Design review of a nanobody against a VapC toxin family ribonuclease

The target was a VapC toxin family PIN domain ribonuclease from the Terrabacteria group.

Target sequence: MGGRGVVRRQFVDSSFYYALAKEEDPNHQIAAAAAAHKDVMFCTSRYVLAETMSLLTKRASKRTALKIANDVILSVETCLLDVTTTDFVDAWHLFAQYPDWDFDLIDAISFALMHREGIERALTFDYHFEQMGFTALPG

Starting nanobody, numbered sequentially along the chain: QVQLVESGGGLVQPGGRLRLSCAASGFTRSIGNMQWYRQSPGTERELVAAITSSRGRKDYGDSVKGRFTISRDNAKTTVYLEMNSLKPEDTATYYCSAIRVMEQYWGRGTQVTVSS

Backbone model:
Amino acid sequence: MGGRGVVRRQFVDSSFYYALAKEEDPNHQIAAAAAAHKDVMFCTSRYVLAETMSLLTKRASKRTALKIANDVILSVETCLLDVTTTDFVDAWHLFAQYPDWDFDLIDAISFALMHREGIERALTFDYHFEQMGFTALPG
Amino acid sequence: QVQLVESGGGLVQPGGRLRLSCAASGFTRSIGNMQWYRQSPGTERELVAAITSSRGRKDYGDSVKGRFTISRDNAKTTVYLEMNSLKPEDTATYYCSAIRVMEQYWGRGTQVTVSS
């Protein structure tokens, strides 16, 4: 309802891209459906790209990794956000501040970047995004 | 502005039960991750239980698994901790906490004392 002309930005995590790239992944169909939404600007970072490439190369193939990278992550329709040196430092402080939570440094970089950009919504299957107070989609 | 208010603490005998409540105000619609922590004098604060807003994932500290249950109301403004089979080791100040967009908020705490 409601917000005509309002485009919400969503940050896309590596777990989402992984599920989207692998047809046999239990979350593939949910990821594919979410990726088809036209009212959303999908944003991500080069750190998520690097993590996605590493995971897919190891667990699927480099060909699969290159396909999702070229068709989706690096497409002109994806908003690639720069991670500044300040973002990285903020991520490190965040990583250290919550020793009881087991999110990794890549997650912390995403959290710092999302915070700076004012992005509250993440496409992810990683519970750490909700753990840090972001809205995890698809829900 | 943002406020978390705990209630329900008190003195109880071993094996007893208590229900803690935490009322949240000053937040908009969604409160991401709400938690209970506890701290005894001379110790570090420890996580007791946590619940997320959208998927409802619940996490518990090892020492309370099977005895404590976290829940929240449909309006997502109040979180509860149901404490059963209480032991003297559960004696502590219990704090409600909330995380929203990387910021962590704390209540003032409520005392739970388990003794004969």

All structures and binding effects described here were computed, and none was measured.

The first trial put threonine in place of Asn33 in the nanobody's CDR1 and lysine in place of Val101 in CDR3. The modelled interface deteriorated. Asn33 had hydrogen-bonded to the backbone of target Gln131, while Val101 had rested against target Glu120 and formed a backbone hydrogen bond with Gly133. Lysine might have paired with the glutamate, but the variant could not be placed reliably, and neither mutation could be singled out.

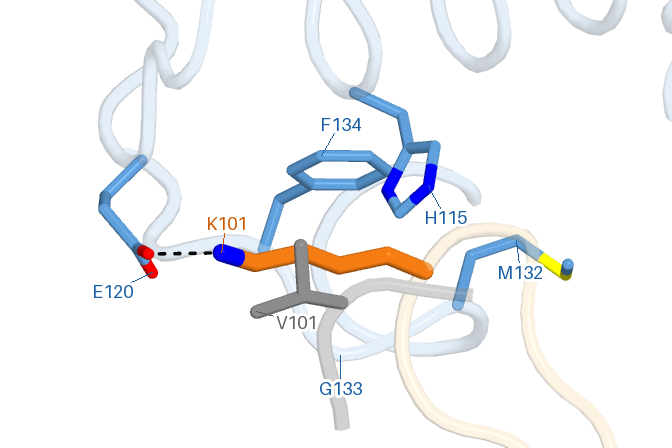
Lysine in place of binder Val101 near target His115, Glu120 and Gly133, with the old side chain gray, the new one orange and target residues blue. Only one of the repeated predictions is pictured each time, with dashes for its possible hydrogen bonds; the text follows the consensus of the predictions, so the two can differ.

The second trial changed CDR2, with glutamate in place of Thr52 and lysine in place of Arg57. The predicted effect was negative. Thr52 had hydrogen-bonded to target Glu130, and Arg57 had lain against target Tyr127. No dependable pose emerged, though repulsion between the new glutamate and Glu130 was a plausible contributor.

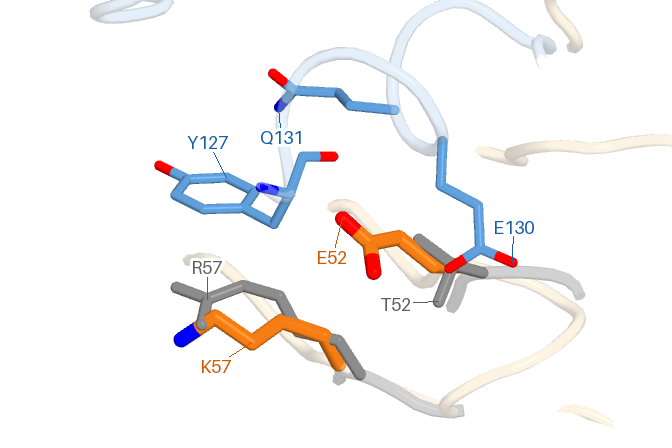
Glutamate in place of binder Thr52 and lysine in place of Arg57, with target Tyr127, Glu130 and Gln131.

Leucine in place of Val101, the third trial, was predicted to be beneficial. It kept valine's contacts with target Glu120 and Gly133, reached Phe134 and added a backbone hydrogen bond to Met132. The longer hydrophobic side chain probably suited the aromatic neighbor. Elsewhere, binder Leu47 met target Asp100, and binder Thr52 and Asp59 engaged target Gln131. This became the best design so far.

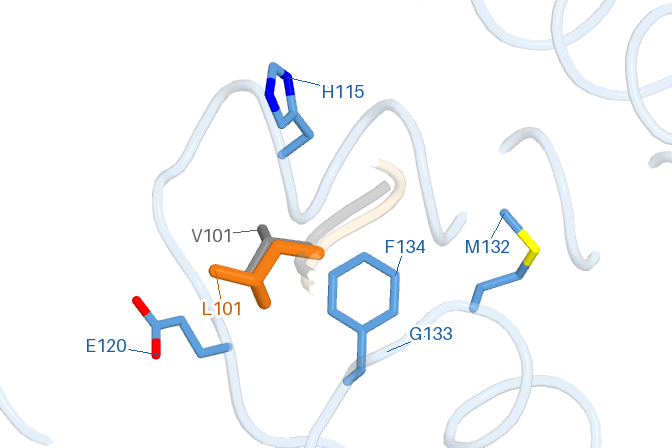
Leucine in place of binder Val101, with target Glu120, Met132, Gly133 and Phe134.

The fourth trial combined histidine in place of Arg55 in CDR2 with tryptophan in place of Met102 in CDR3. The modelled interface deteriorated sharply, leaving the pose uncertain. Arg55 had hydrogen-bonded to the target backbone at Thr124 and Pro138, and Met102 had nestled among target Leu94, Phe111, His115 and Phe134. Histidine may have been too short or tryptophan too bulky, and both were dropped.

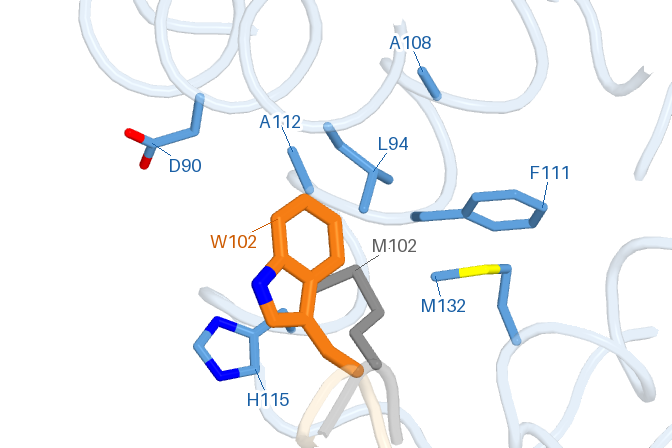
Tryptophan in place of binder Met102, with target Leu94, Phe111, Ala112 and His115.

Tyrosine in place of Arg29 in CDR1 and isoleucine in place of Leu101 followed in the fifth trial. The predicted effect was strongly negative. Tyrosine could not reproduce the salt bridge from Arg29 to target Glu120, and isoleucine, which branches nearer the backbone, may have fitted less well against target Phe134. Without a trustworthy model of the complex, both explanations remained tentative.

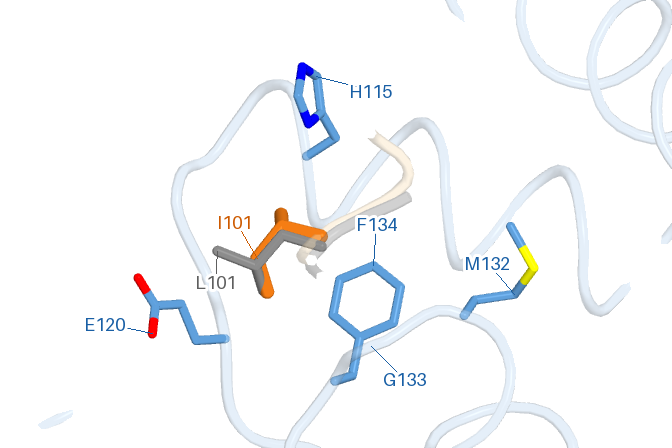
Isoleucine in place of binder Leu101, with target Glu120, Gly133 and Phe134.

The sixth trial tested tyrosine in place of Thr52 alone, and it was predicted to be deleterious. The ring reached target Tyr127 and stayed against Glu130 and Gln131, but threonine's hydrogen bond to Glu130 disappeared. Binder Leu47, Ala50 and Arg55 also lost their packing with target Asp100, Trp101 and Ala136, respectively. In this design, accommodating the ring seemed to cost more than it returned.

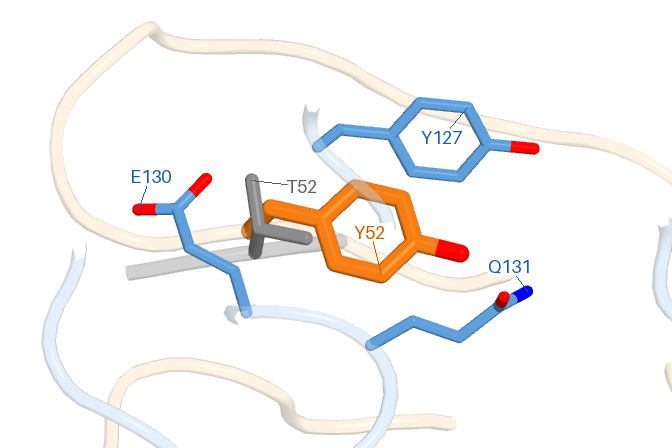
Tyrosine in place of binder Thr52, with target Tyr127, Glu130 and Gln131.

With leucine in place of Ile99 in CDR3, the seventh trial, the modelled interface deteriorated. Both side chains touched target Trp101 and Met132, so the local contacts did not explain the difference. However, binder Gln35 and Leu47 lost contact with Trp101, and Leu47 also left target Asp100. Isoleucine's shape may have helped seat the neighboring residues against the tryptophan.

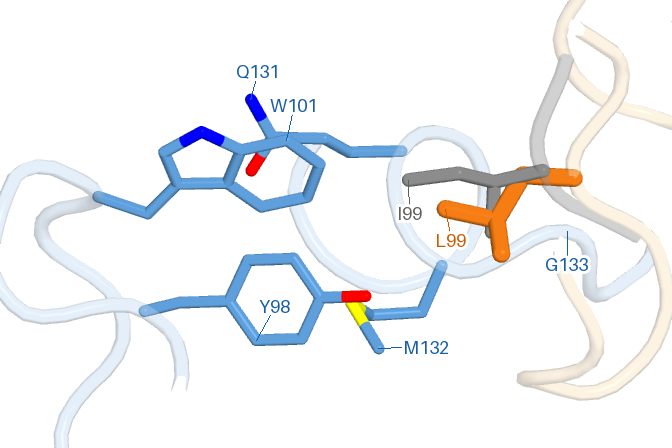
Leucine in place of binder Ile99, with target Tyr98, Trp101 and Met132.

The eighth trial introduced glutamine in place of Arg55 and aspartate in place of Ile99. The pair was predicted to be highly deleterious, and no convincing pose was found. Burying a charge where isoleucine had met target Trp101 and Met132 was likely to be costly. Glutamine may also have fallen short of the target backbone that arginine had reached, so the cause stayed unresolved.

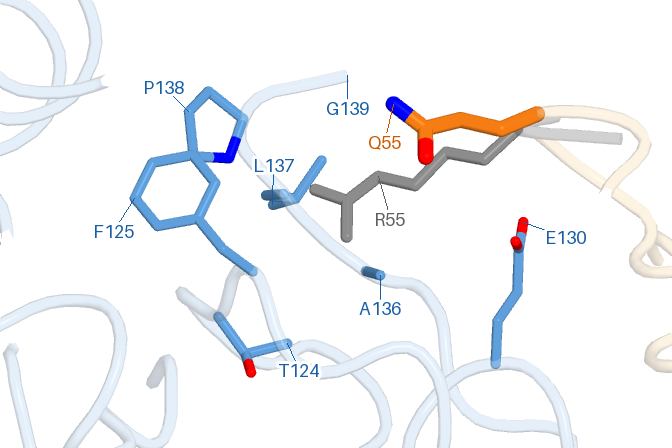
Glutamine in place of binder Arg55, overlaid on the earlier design's pose, with target Thr124, Glu130, Ala136 and Pro138.

In the ninth trial, CDR2 received glycine in place of Ala50 and methionine in place of Ser54. The predicted effect was negative. Glycine gave up alanine's contact with target Trp101. Methionine kept the backbone hydrogen bond to target Glu130 but could offer only packing where serine's hydroxyl had bonded. Binder Gln104 gained a hydrogen bond to target Tyr98, while binder Leu101 and Met102 lost backbone-mediated bonds to target Met132 and Tyr98, respectively.

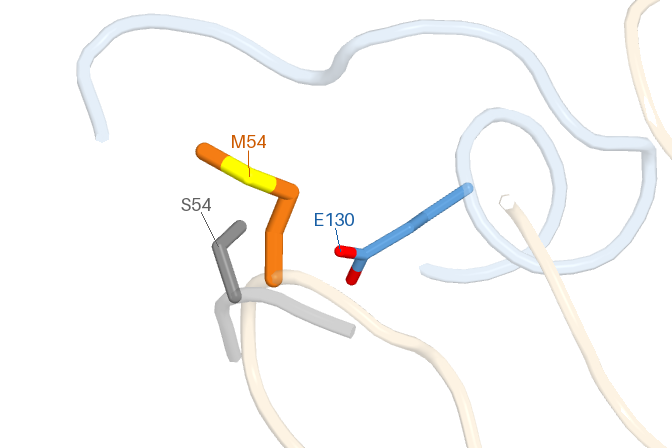
Methionine in place of binder Ser54, beside target Glu130.

The tenth trial paired isoleucine in place of Gly32 in CDR1 with glycine in place of Arg100 in CDR3. The modelled interface deteriorated severely, and the binder's position became unclear. Gly32 had only grazed target Glu130 and Gly133, whereas Arg100 had formed a salt bridge with target Glu120. Losing that charge pair could have mattered, as could a looser CDR3 or crowding by isoleucine.

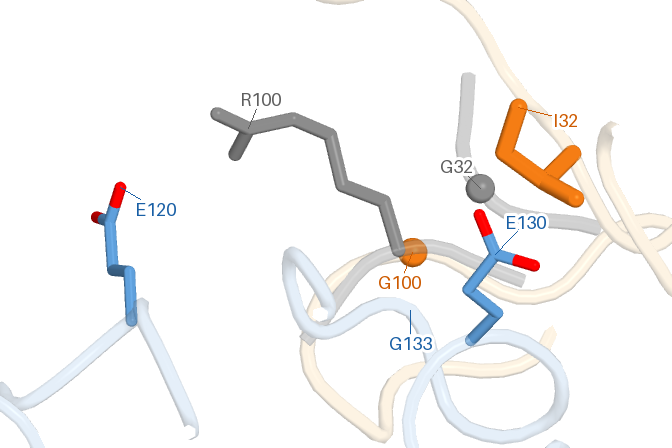
Glycine in place of binder Arg100 and isoleucine in place of Gly32, with target Glu120, Glu130 and Gly133.

The eleventh trial used serine in place of Asn33 and alanine in place of Met102. The modelled interface improved greatly. Serine preserved asparagine's contacts with target Gln131. Alanine no longer reached target Phe111 or His115 and lost the bond to Tyr98, but still touched Leu94 and Phe134 and kept the backbone bond to Met132. Binder Ile99 now met target Tyr98, binder Gln104 bonded to target Gln97, and binder Leu101 exchanged its backbone bond to target Met132 for one to His115. Binder Ala50 left target Trp101. Smaller side chains may have let the loops settle more comfortably, although neither mutation was tested alone. Both entered the best design so far.

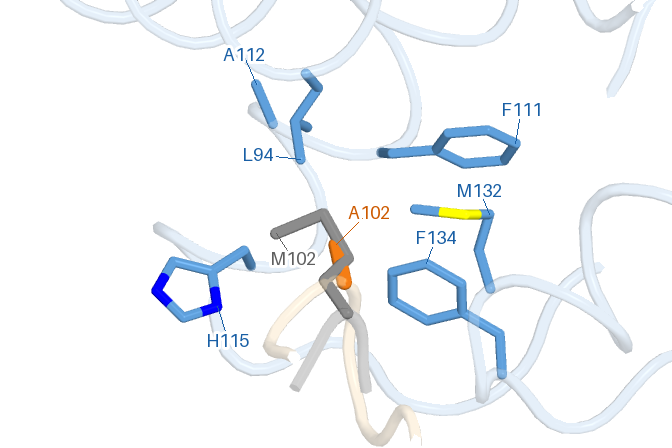
Alanine in place of binder Met102, with target Leu94, Phe111, His115, Met132 and Phe134.

Threonine in place of Arg57 and histidine in place of Leu101 made up the twelfth trial. The predicted effect was strongly negative. Threonine still touched target Tyr127. Histidine stayed against target Glu120 and Phe134 but lacked leucine's backbone-mediated bonds to His115 and Gly133, suggesting that the polar ring had shifted the loop. Binder Arg55 gained a salt bridge with target Glu130 and lost its bond to Thr124.

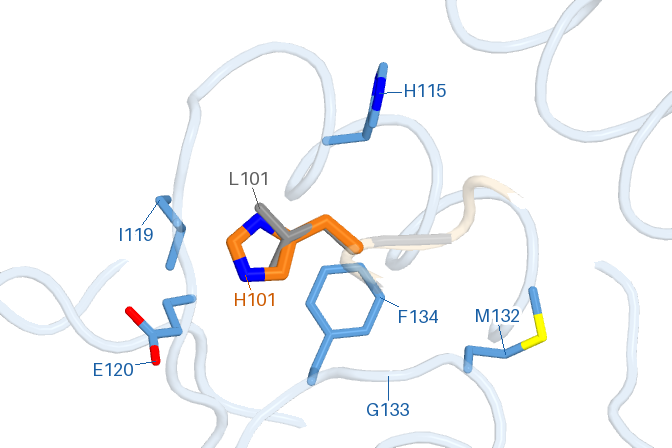
Histidine in place of binder Leu101, with target His115, Glu120, Gly133 and Phe134.

The thirteenth trial brought asparagine in place of Gly32 together with tyrosine in place of Thr52. This combination was predicted to be beneficial and was carried forward. Asparagine merely brushed target Thr135. Tyrosine again traded the bond to target Glu130 for packing that extended to Tyr127, but now also hydrogen-bonded to Gln131. Binder Asp59 gained a bond to target Trp101, while binder Ser33 lost its packing against Gln131 and binder Arg55 lost bonds to target Thr124 and Glu130. The contrast with the sixth trial suggested that tyrosine's value depended on its surroundings, which now included binder Asn32, Ser33 and Ala102.

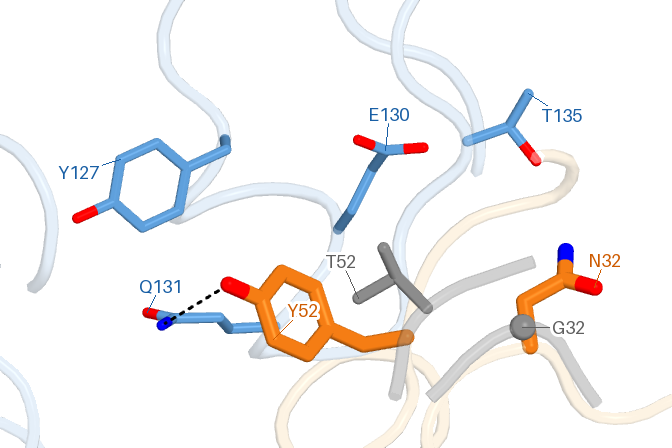
Tyrosine in place of binder Thr52 and asparagine in place of Gly32, with target Tyr127, Glu130, Gln131 and Thr135.

With glycine in place of Ser53 in CDR2, the fourteenth trial, the modelled interface improved. Serine had pressed against target Glu130, which glycine scarcely touched, and no new contact accounted for the gain. Extra room or backbone freedom beside binder Tyr52 was a possible reason. The mutation joined the best design so far.

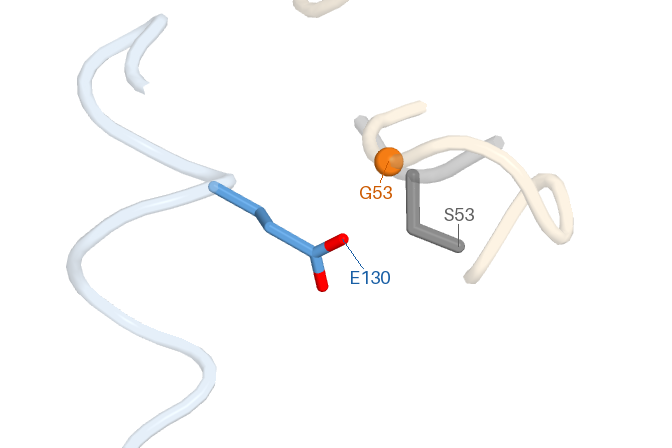
Glycine in place of binder Ser53, beside target Glu130.

The fifteenth trial altered CDR1, with proline in place of Ser30 and threonine in place of Ser33. It was predicted to be deleterious. Position 30 made no persistent target contact either way. Threonine packed against target Gln131, but its hydrogen bond went to the backbone of Glu130, whereas serine's had gone to that of Gln131. Either this shift or proline's rigidity could have been responsible.

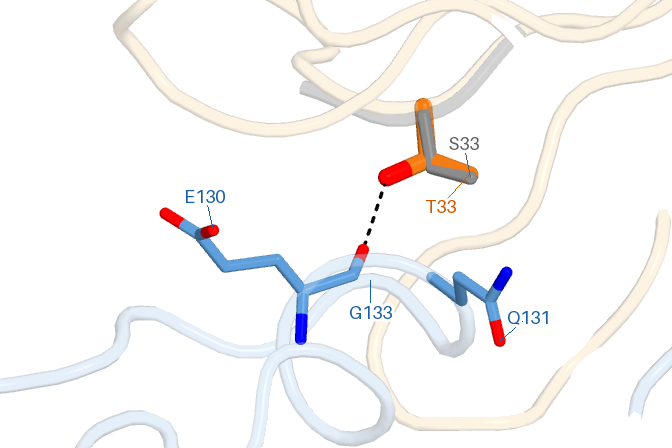
Threonine in place of binder Ser33, with target Glu130, Gln131 and Gly133.

The best design overall came from the fourteenth trial and carried Asn32, Ser33, Tyr52, Gly53, Leu101 and Ala102. Its interface was modelled with confidence and was predicted to be far better than the starting one.

Final nanobody: QVQLVESGGGLVQPGGRLRLSCAASGFTRSINSMQWYRQSPGTERELVAAIYGSRGRKDYGDSVKGRFTISRDNAKTTVYLEMNSLKPEDTATYYCSAIRLAEQYWGRGTQVTVSS

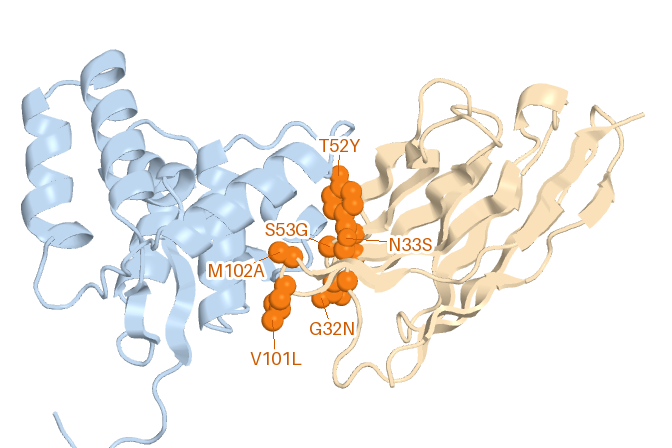
The whole final complex, with the target pale blue, the binder pale orange and the side chains that differ from the start as orange spheres.

The predictions favored a CDR3 that formed backbone hydrogen bonds with target Met132 and Gly133. Its preferred side chains were isoleucine at 99 against target Tyr98, Trp101 and Met132, leucine at 101 against target Phe134, and a small alanine at 102 beside target Leu94. Binder Gln35, Leu47 and Asp59 completed the contacts around target Trp101, and binder Gln104 bonded to target Gln97 and Tyr98. Arginines at binder positions 29 and 100 complemented target Glu120, although Arg29 also lay near the like-charged target Arg8.

Around target Tyr127, Glu130 and Gln131, the models favored serine at binder position 33 and glycine at 53, with tyrosine at 52 helping only as part of a combination. They disfavored leucine at 99 on its own. The other warnings came from paired mutations and were less certain: avoid acidic residues at binder positions 52 and 99, threonine at 33, lysine, histidine or isoleucine at 101, a bulky ring at 102, and removal of either arginine facing target Glu120.